# Designing a helical binder for a bacterial acylphosphatase

Our target is an acylphosphatase from Bacillota, a member of a family of small enzymes that cleave acyl phosphates. The chain shown may be one domain of a larger protein. Its partner is a small protein of three helices.

Target sequence: MELVSAHVFISGVVQGVYYRGSLQKEALENQVYGWTRNLPDGRVEALLQGSKENVEAVIHWAESGPSRARVDKVEVEWEEPVETYDSFDIIG

Starting binder sequence: HLTPLDQRFLRLRRQFERSHALLRMNIRHLRRTGGDRNDRIVVAHDIRYIFRIAAVMRRVLREMRAAGSAAYRAARRWFERAFREVLRLIQ

Structure prediction before any mutation:
Amino acid sequence: MELVSAHVFISGVVQGVYYRGSLQKEALENQVYGWTRNLPDGRVEALLQGSKENVEAVIHWAESGPSRARVDKVEVEWEEPVETYDSFDIIG
Amino acid sequence: HLTPLDQRFLRLRRQFERSHALLRMNIRHLRRTGGDRNDRIVVAHDIRYIFRIAAVMRRVLREMRAAGSAAYRAARRWFERAFREVLRLIQ
Repeated sequence: MELVSAHVFISGVVQGVYYRGSLQKEALENQVYGWTRNLPDGRVEALLQGSKENVEAVIHWAESGPSRARVDKVEVEWEEPVETYDSFDIIG
Repeated sequence: HLTPLDQRFLRLRRQFERSHALLRMNIRHLRRTGGDRNDRIVVAHDIRYIFRIAAVMRRVLREMRAAGSAAYRAARRWFERAFREVLRLIQ
């Protein structure tokens, strides 16, 4: 099983709607680690690390998010892991 | 033509460039607004992350040099310039 990292940017009405907390719960339930944060431009950013299957499951969830969110776009950049995570943290 | 090692450097270069752009955006936001504690935490995280990318890129450059890659000199020059720009940004 190969470790993958996905660098993800979520656009829409995604700040102030519990998106990061919901994403943290979803990631941990899928054994996906990394972090998430709000960006000043209104997007949510995340790094998702785990098995490809599990990371893809979290990305699929991210397209909808929690009920209060309106997700317009999820951009995914597959990256080389430069560090390993054992938790999923909300930064900021 | 590019070797697999050369191609790995180019992928890392794209990672570096994305992180550099995010760091620039977050630092400019911090400086423009005076920034709160969370803004400082975000910038510190950006700096740590790009330094991790840089460390991997330095290892790849050493491997390119050892392999006699024709792309080594250009890659090294690009990296040295790019990393200096990051250092200027965070000072």

The site on the target combines strands and loops. The strands offer His7, Phe9, Trp35, Arg37, Leu39 and Ile91, along with acidic Glu45 and Glu77. The loops add Pro40, Asp41, Val82 and more acid: Glu79, Glu80 and Glu83. So the binder meets greasy patches set among many negative charges, with Arg37 as a positive exception. Its helices 1 and 2 make the contacts.

Every structure and every binding outcome here is computed; none has been measured. Each variant starts from the best design so far and is judged against it.

## 1. R48L

We begin on the binder's helix 2, with Arg48 becoming leucine. Once R48L is made, the predicted interaction with the target is preserved, about as in the best design so far. The change is not carried forward.

In the starting design, Arg48 forms a salt bridge with the target's Glu83. Leu48 carries no charge and finds no lasting contact. The likely reading is that this salt bridge contributes little by itself.

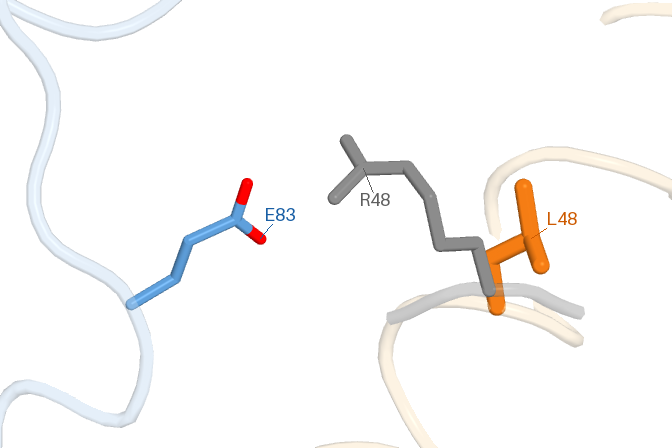
Close-up of R48L, with the old side chain in gray, the new one in orange and the target's Glu83 in blue. These views use one predicted model apiece and draw its polar contacts as dashes; the text counts only contacts that most of the models share.

## 2. N26F

Next, Asn26 on helix 1 becomes phenylalanine. It seems that the N26F variant is predicted to bind the target about as strongly as the best design so far, which stays unchanged.

Asn26 only grazes the target's Arg37, Leu39 and Pro40. Phe26 packs against all of them, and the binder's Arg18, Met25 and Val42 pick up packing too. However, the backbone hydrogen bond from Val42 to the target's Arg37 disappears. Perhaps that loss offsets what the large aromatic ring gains.

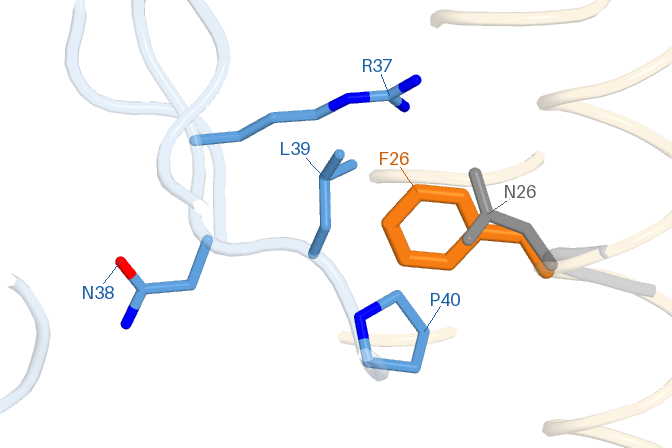
Close-up of N26F, with the target's Arg37, Asn38, Leu39 and Pro40.

## 3. L12K

Still on helix 1, Leu12 becomes lysine. L12K against the best design so far, in predicted binding: a large advantage to the best design so far, which we keep.

Leu12 rests against the target's Glu80. A positive lysine beside an acid sounds promising, and Lys12 does keep that packing and adds a hydrogen bond to Glu80's backbone. But the binder's Gln15 loses its own hydrogen bond to that same backbone, Asn38 leaves Gly92, and Arg48 loses its salt bridge with Glu83. One inference is that Lys12 competes with Gln15 for Glu80.

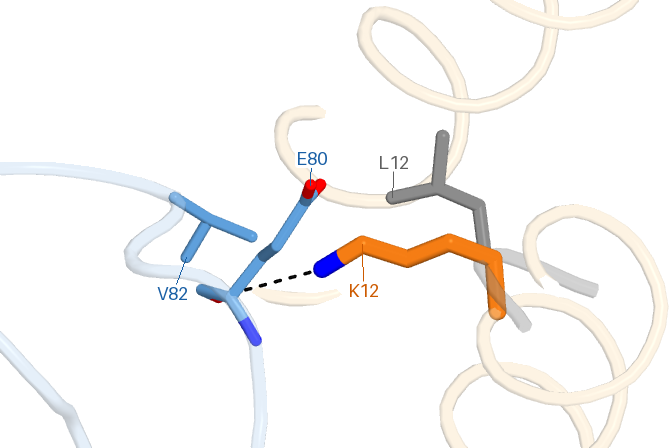
Close-up of L12K, with the target's Glu80 and Val82.

## 4. R52Y

On helix 2, Arg52 becomes tyrosine. If R52Y were made, predicted binding to the target would probably be compromised. The arginine stays.

Arg52 packs on the target's Val82 and Glu83 and also forms a salt bridge with Glu83. Tyr52 keeps the packing but has no positive charge to pair with the acid. Elsewhere, the binder's His45 gains a hydrogen bond to Trp35, while Asn38 loses its packing on Gly92. The missing charge is the simplest explanation, though it remains an inference.

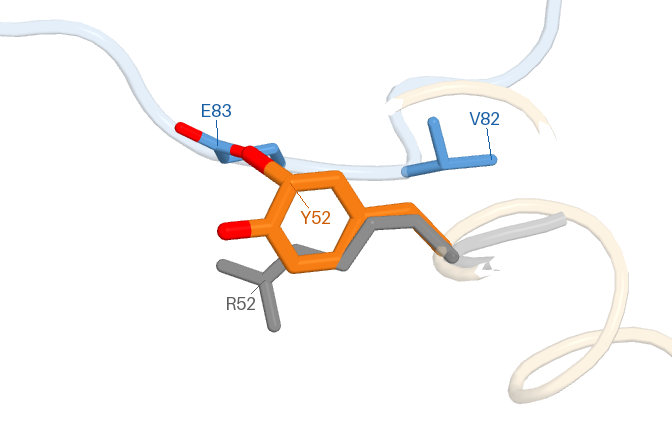
Close-up of R52Y, with the target's Val82 and Glu83.

## 5. Q15R

Back on helix 1, Gln15 becomes arginine. Once Q15R is made, the interaction with the target is predicted to be undermined, so glutamine remains.

Gln15 packs on the target's Glu79, and its side chain hydrogen-bonds to the backbone of Glu80. Arg15 does both and adds a salt bridge with Glu79. Yet the neighbors suffer: the binder's Arg18 loses its own salt bridge with Glu79, Leu12 comes off Glu80, and Ile53 comes off Val82. Possibly the two arginines compete for one acid, so the new charge pair is no net gain.

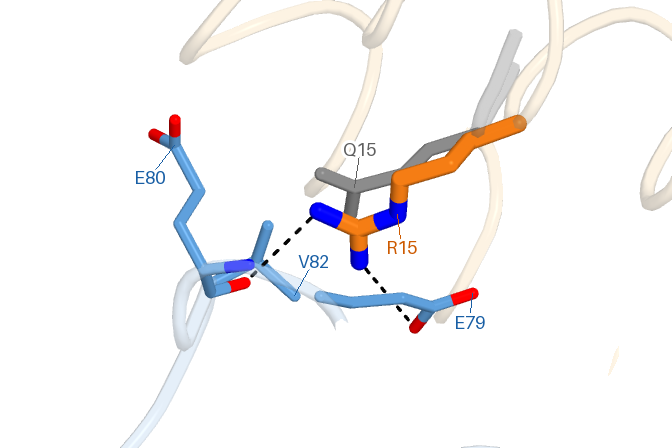
Close-up of Q15R, with the target's Glu79, Glu80 and Val82.

## 6. L22D

Further along helix 1, Leu22 becomes aspartate. It seems that the L22D variant is predicted to bind the target less strongly than the best design so far. It goes no further.

Leu22 packs on the target's Phe9 and Leu39. Asp22 gives up both and places a negative charge near the target's Glu45. Met25 of the binder also loses its packing on Leu39. Repulsion between like charges, added to the lost greasy contact, plausibly accounts for the drop.

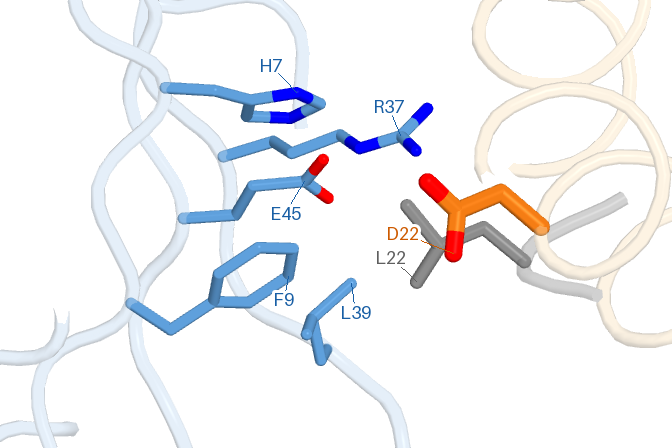
Close-up of L22D, with the target's His7, Phe9, Arg37, Leu39 and Glu45.

## 7. L22R

The same position now takes the opposite charge: Leu22 becomes arginine. L22R against the best design so far, in predicted binding: a tie. Leucine is retained.

Arg22 still packs on the target's Phe9, though not on Leu39. It adds a hydrogen bond to His7 and salt bridges with Glu77 and Glu79. In exchange, the binder's Arg18 stops packing on Glu77 and Met25 leaves Leu39. It looks as if attraction to the acids makes up for the lost leucine packing, something aspartate cannot offer.

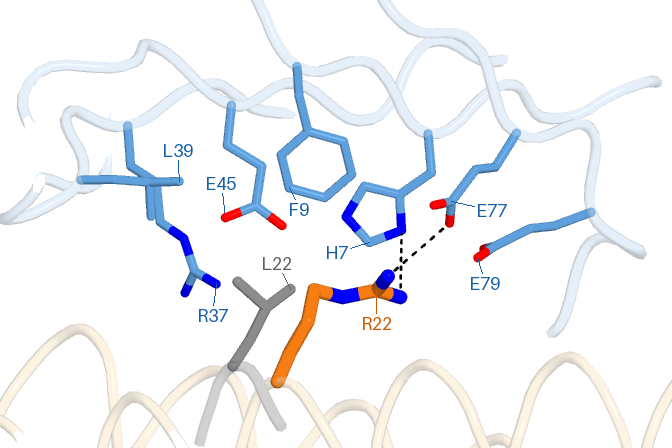
Close-up of L22R, with the target's His7, Phe9, Arg37, Leu39, Glu45, Glu77 and Glu79.

## 8. M25I

One turn on, Met25 becomes isoleucine. If M25I were made, predicted binding to the target would probably be untouched. The methionine stays in place.

Met25 packs on the target's Leu39. Ile25 is also greasy but shorter, and it settles on nothing in the target. Since the prediction hardly moves, this particular contact seems to carry little weight.

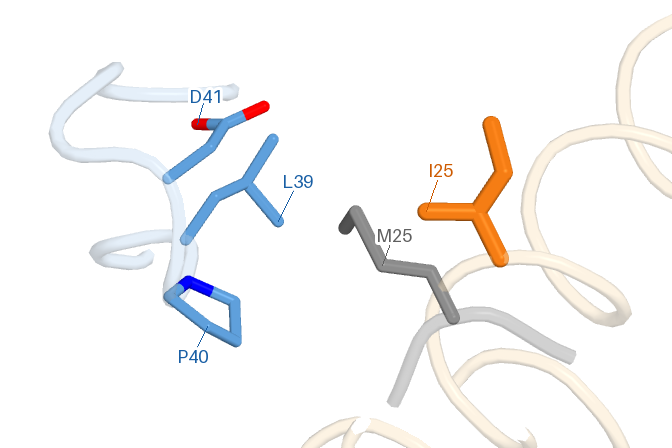
Close-up of M25I, with the target's Leu39, Pro40 and Asp41.

## 9. H29L and N38L

Two changes come together here: His29, on helix 1, and Asn38, on helix 2, both become leucine. Once H29L and N38L are made, the interaction with the target is predicted to be undermined, and neither is carried forward.

Both leucines keep the old packing, Leu29 on the target's Pro40 and Leu38 on Gly92. The binder's Arg8 gains packing on Glu80 and His45 a hydrogen bond to Arg37, while Met25 leaves Leu39 and Val42 no longer packs on Arg37. These contacts don't clearly explain the result, and we can't say which leucine is responsible.

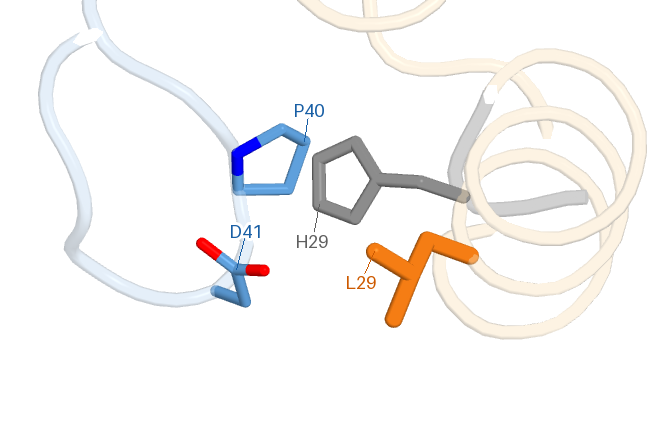
Close-up of H29L, from the variant that also carries N38L, with the target's Pro40 and Asp41.

## 10. V42N

On helix 2, Val42 becomes asparagine. It seems that the V42N variant is predicted to bind the target more strongly than the best design so far. It becomes the new best, and Asn42 is carried forward.

Val42 packs on the target's Arg37 and makes a hydrogen bond to it through its backbone. Asn42 keeps the backbone bond but not the packing, and the binder's Arg8 now packs on Glu80. The contacts account for little of the gain. Perhaps a polar side chain is simply more at ease than valine near a charged arginine.

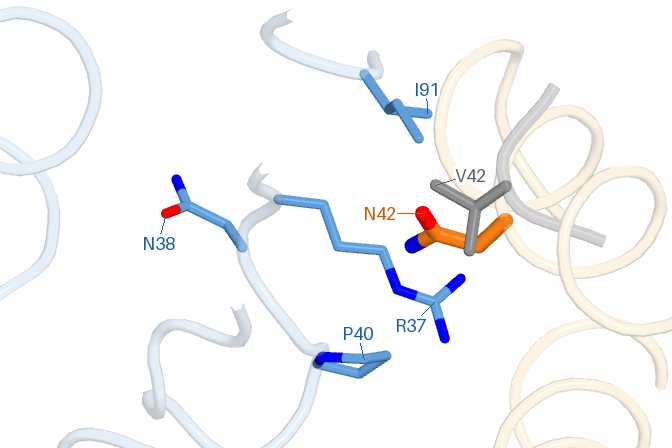
Close-up of V42N, with the target's Arg37, Asn38, Pro40 and Ile91.

## 11. D46N

One turn along helix 2, Asp46 becomes asparagine. D46N against the best design so far, in predicted binding: a tie. Aspartate stays.

Asp46 forms a salt bridge with the target's Arg37. Asn46 is similar in size but uncharged, and it only brushes that arginine. Met25 of the binder gains packing on Asp41, while Asn38 loses Gly92. The charge pair therefore appears dispensable in this setting.

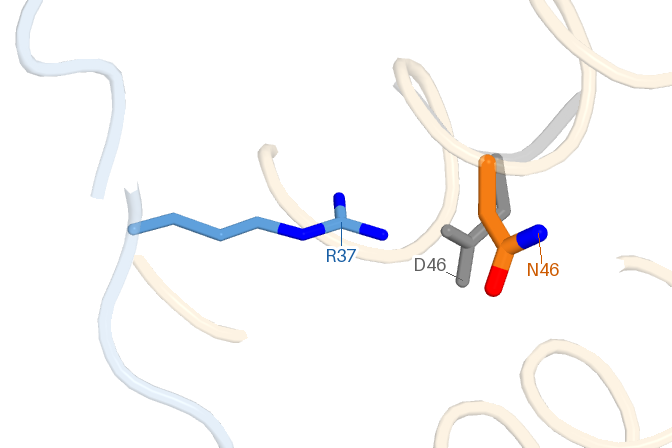
Close-up of D46N, with the target's Arg37.

## 12. L12P and Q15K

Two changes again, both on helix 1: Leu12 becomes proline and Gln15 becomes lysine. If L12P and Q15K were made, predicted binding to the target would probably be badly compromised. Both are left behind.

Pro12 no longer touches the target's Glu80. Lys15 gains a salt bridge with Glu79 and packing on Val82, but loses the hydrogen bond to Glu80's backbone. The binder's Arg8 also lets go of Glu80, and Ile53 of Val82. New contacts from Arg14 to Glu77 and from Met25 to Pro40 and Asp41 don't rescue it. Proline tends to disrupt helices, which may matter here, but the two changes can't be separated.

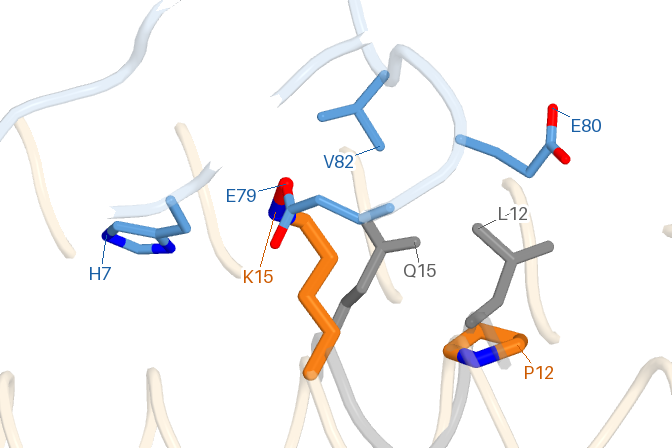
Close-up of Q15K and L12P, with the target's His7, Glu79, Glu80 and Val82.

## 13. L22K and N42E

This pair spans both helices: Leu22 becomes lysine and Asn42 becomes glutamate. Once L22K and N42E are made, the interaction with the target is predicted to be severely undermined. The best design so far stands.

Lys22 loses the packing on the target's Phe9, and Glu42 loses the backbone hydrogen bond to Arg37. In fact, the whole binder is modelled in a different place, so side-by-side contacts explain little. Nor can we tell which change is to blame.

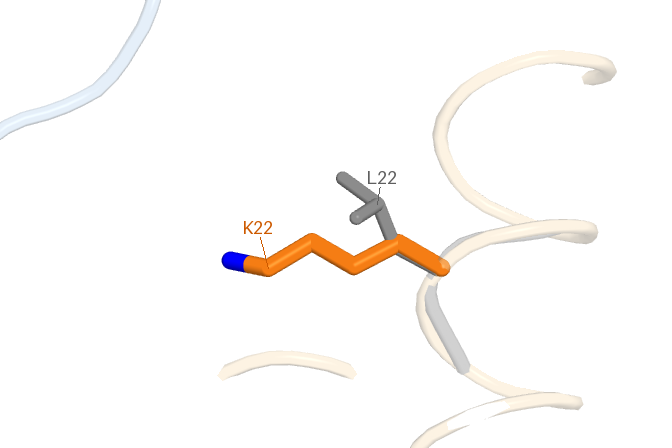
Close-up of L22K, with the old binder laid onto the new pose and no target residue close enough to be drawn.

## 14. Y49I

On helix 2, Tyr49 becomes isoleucine. It seems that the Y49I variant is predicted to bind the target more strongly than the best design so far. It takes over as the new best, now with Asn42 and Ile49.

Tyr49 hydrogen-bonds to the target's Glu79 and packs on Val82. Ile49 gives up both and merely skims Trp35, Glu83 and Tyr85. Meanwhile, the binder's Arg18 trades its packing on Glu77 for packing and a hydrogen bond at His7, and Met25 packs on Pro40. Perhaps the smaller side chain gives Arg18 more freedom.

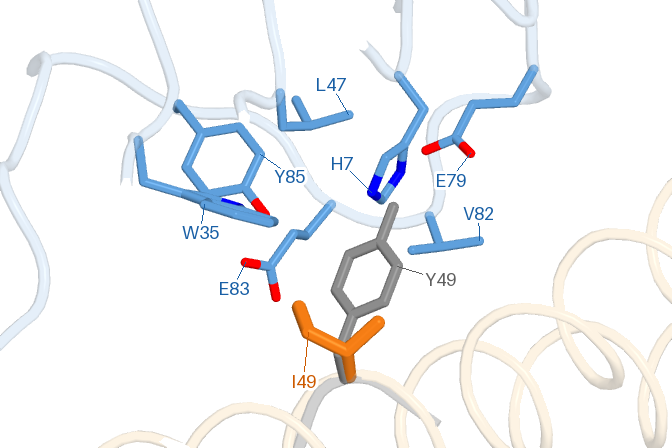
Close-up of Y49I, with the target's His7, Trp35, Leu47, Glu79, Val82, Glu83 and Tyr85.

## 15. A75S

Now helix 3, where Ala75 becomes serine. A75S against the best design so far, in predicted binding: a tie. Alanine is kept.

Neither Ala75 nor Ser75 contacts the target, and nothing else at the interface shifts. A small change away from the contact surface would be expected to matter little.

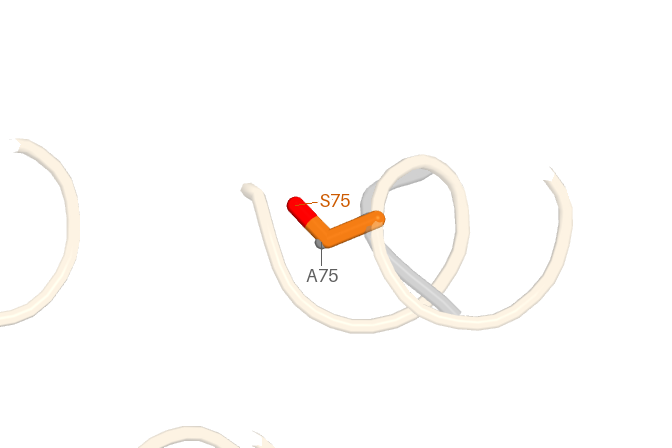
Close-up of A75S, with no target residue close enough to be drawn.

## 16. Q15Y

We return to Gln15 on helix 1, which becomes tyrosine. If Q15Y were made, predicted binding to the target would probably be compromised. Glutamine holds its place.

Tyr15 hydrogen-bonds to the target's Glu79 and packs on Glu79 and Val82, but the bond to Glu80's backbone is gone. Around it, the binder's Arg8 and Leu12 come away from Glu80, and Arg18 loses its salt bridge with Glu77. The bulkier ring may be disturbing its neighbors.

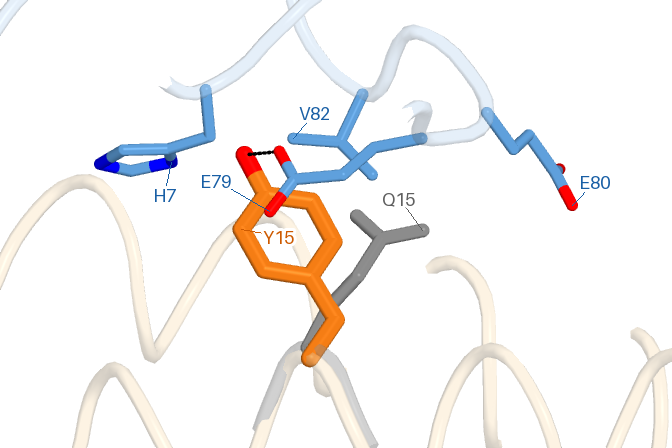
Close-up of Q15Y, with the target's His7, Glu79, Glu80 and Val82.

## 17. S19Y and H29E

Two changes on helix 1: Ser19 becomes tyrosine and His29 becomes glutamate. Once S19Y and H29E are made, the interaction with the target is predicted to be strengthened. Both are carried forward in a new best design.

Ser19 has no lasting contact. Tyr19 packs on the target's His7 and Glu79 and hydrogen-bonds to both. Glu29 still packs on Pro40, as His29 does. The binder's Arg18, Leu22 and Arg52 gain packing on Glu77, Glu45 and Glu83, while Arg8 loses packing on Glu80 and Met25 on Leu39. Tyrosine's aromatic ring and polar group suit this spot, but the pair was only tried together, so the credit stays shared.

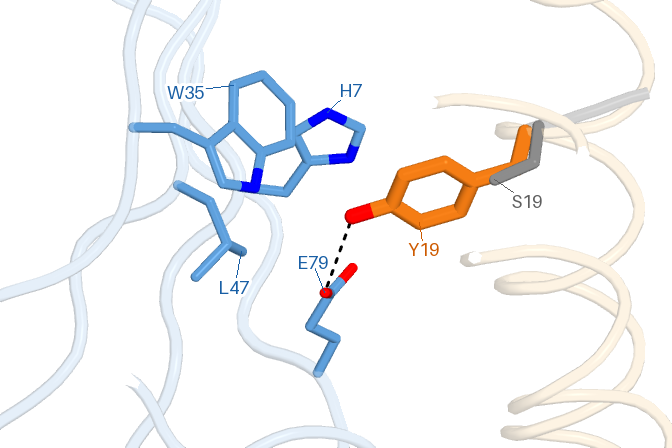
Close-up of S19Y, from the variant that also carries H29E, with the target's His7, Trp35, Leu47 and Glu79.

## The final design

This last variant is the best overall, carrying S19Y, H29E, V42N and Y49I. It is predicted to bind far better than the starting design.

Final binder sequence: HLTPLDQRFLRLRRQFERYHALLRMNIRELRRTGGDRNDRINVAHDIRIIFRIAAVMRRVLREMRAAGSAAYRAARRWFERAFREVLRLIQ

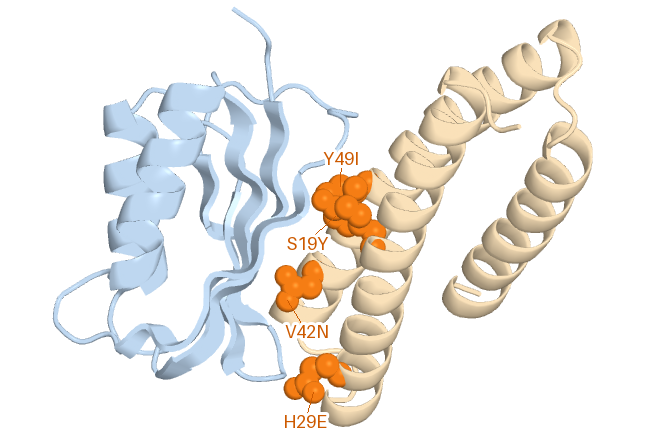
The whole final complex, with the target in pale blue, the binder in pale orange and the side chains that differ from the start as orange spheres.

## What this target wants from a binder

The predictions favor a helix 1 that meets the acidic stretch with a careful mix of side chains. Keep leucine at 12: lysine is much worse there, and proline fails in company with Q15K. Keep glutamine at 15: arginine and tyrosine both cost binding, even while making new contacts with Glu79. At 22, leucine or arginine serves, but aspartate should be avoided; lysine was only tried alongside N42E.

Tyrosine at 19 with glutamate at 29 is favored as a pair. Leucines at 29 and 38 together are not.

On helix 2, keep the positive charge at 52, facing Glu83. Favor asparagine over valine at 42 and isoleucine over tyrosine at 49. The salt bridges from 46 and 48 look expendable, taken one at a time, and positions 25 and 26 tolerate the changes tried. Arg8, Arg18, His45, Ile53 and Val56 also touch the target in the final model, but they were never varied, so their importance is open.

The broader lesson is that an added contact is not automatically a gain. Around these crowded acids, check what a new side chain takes from its neighbors.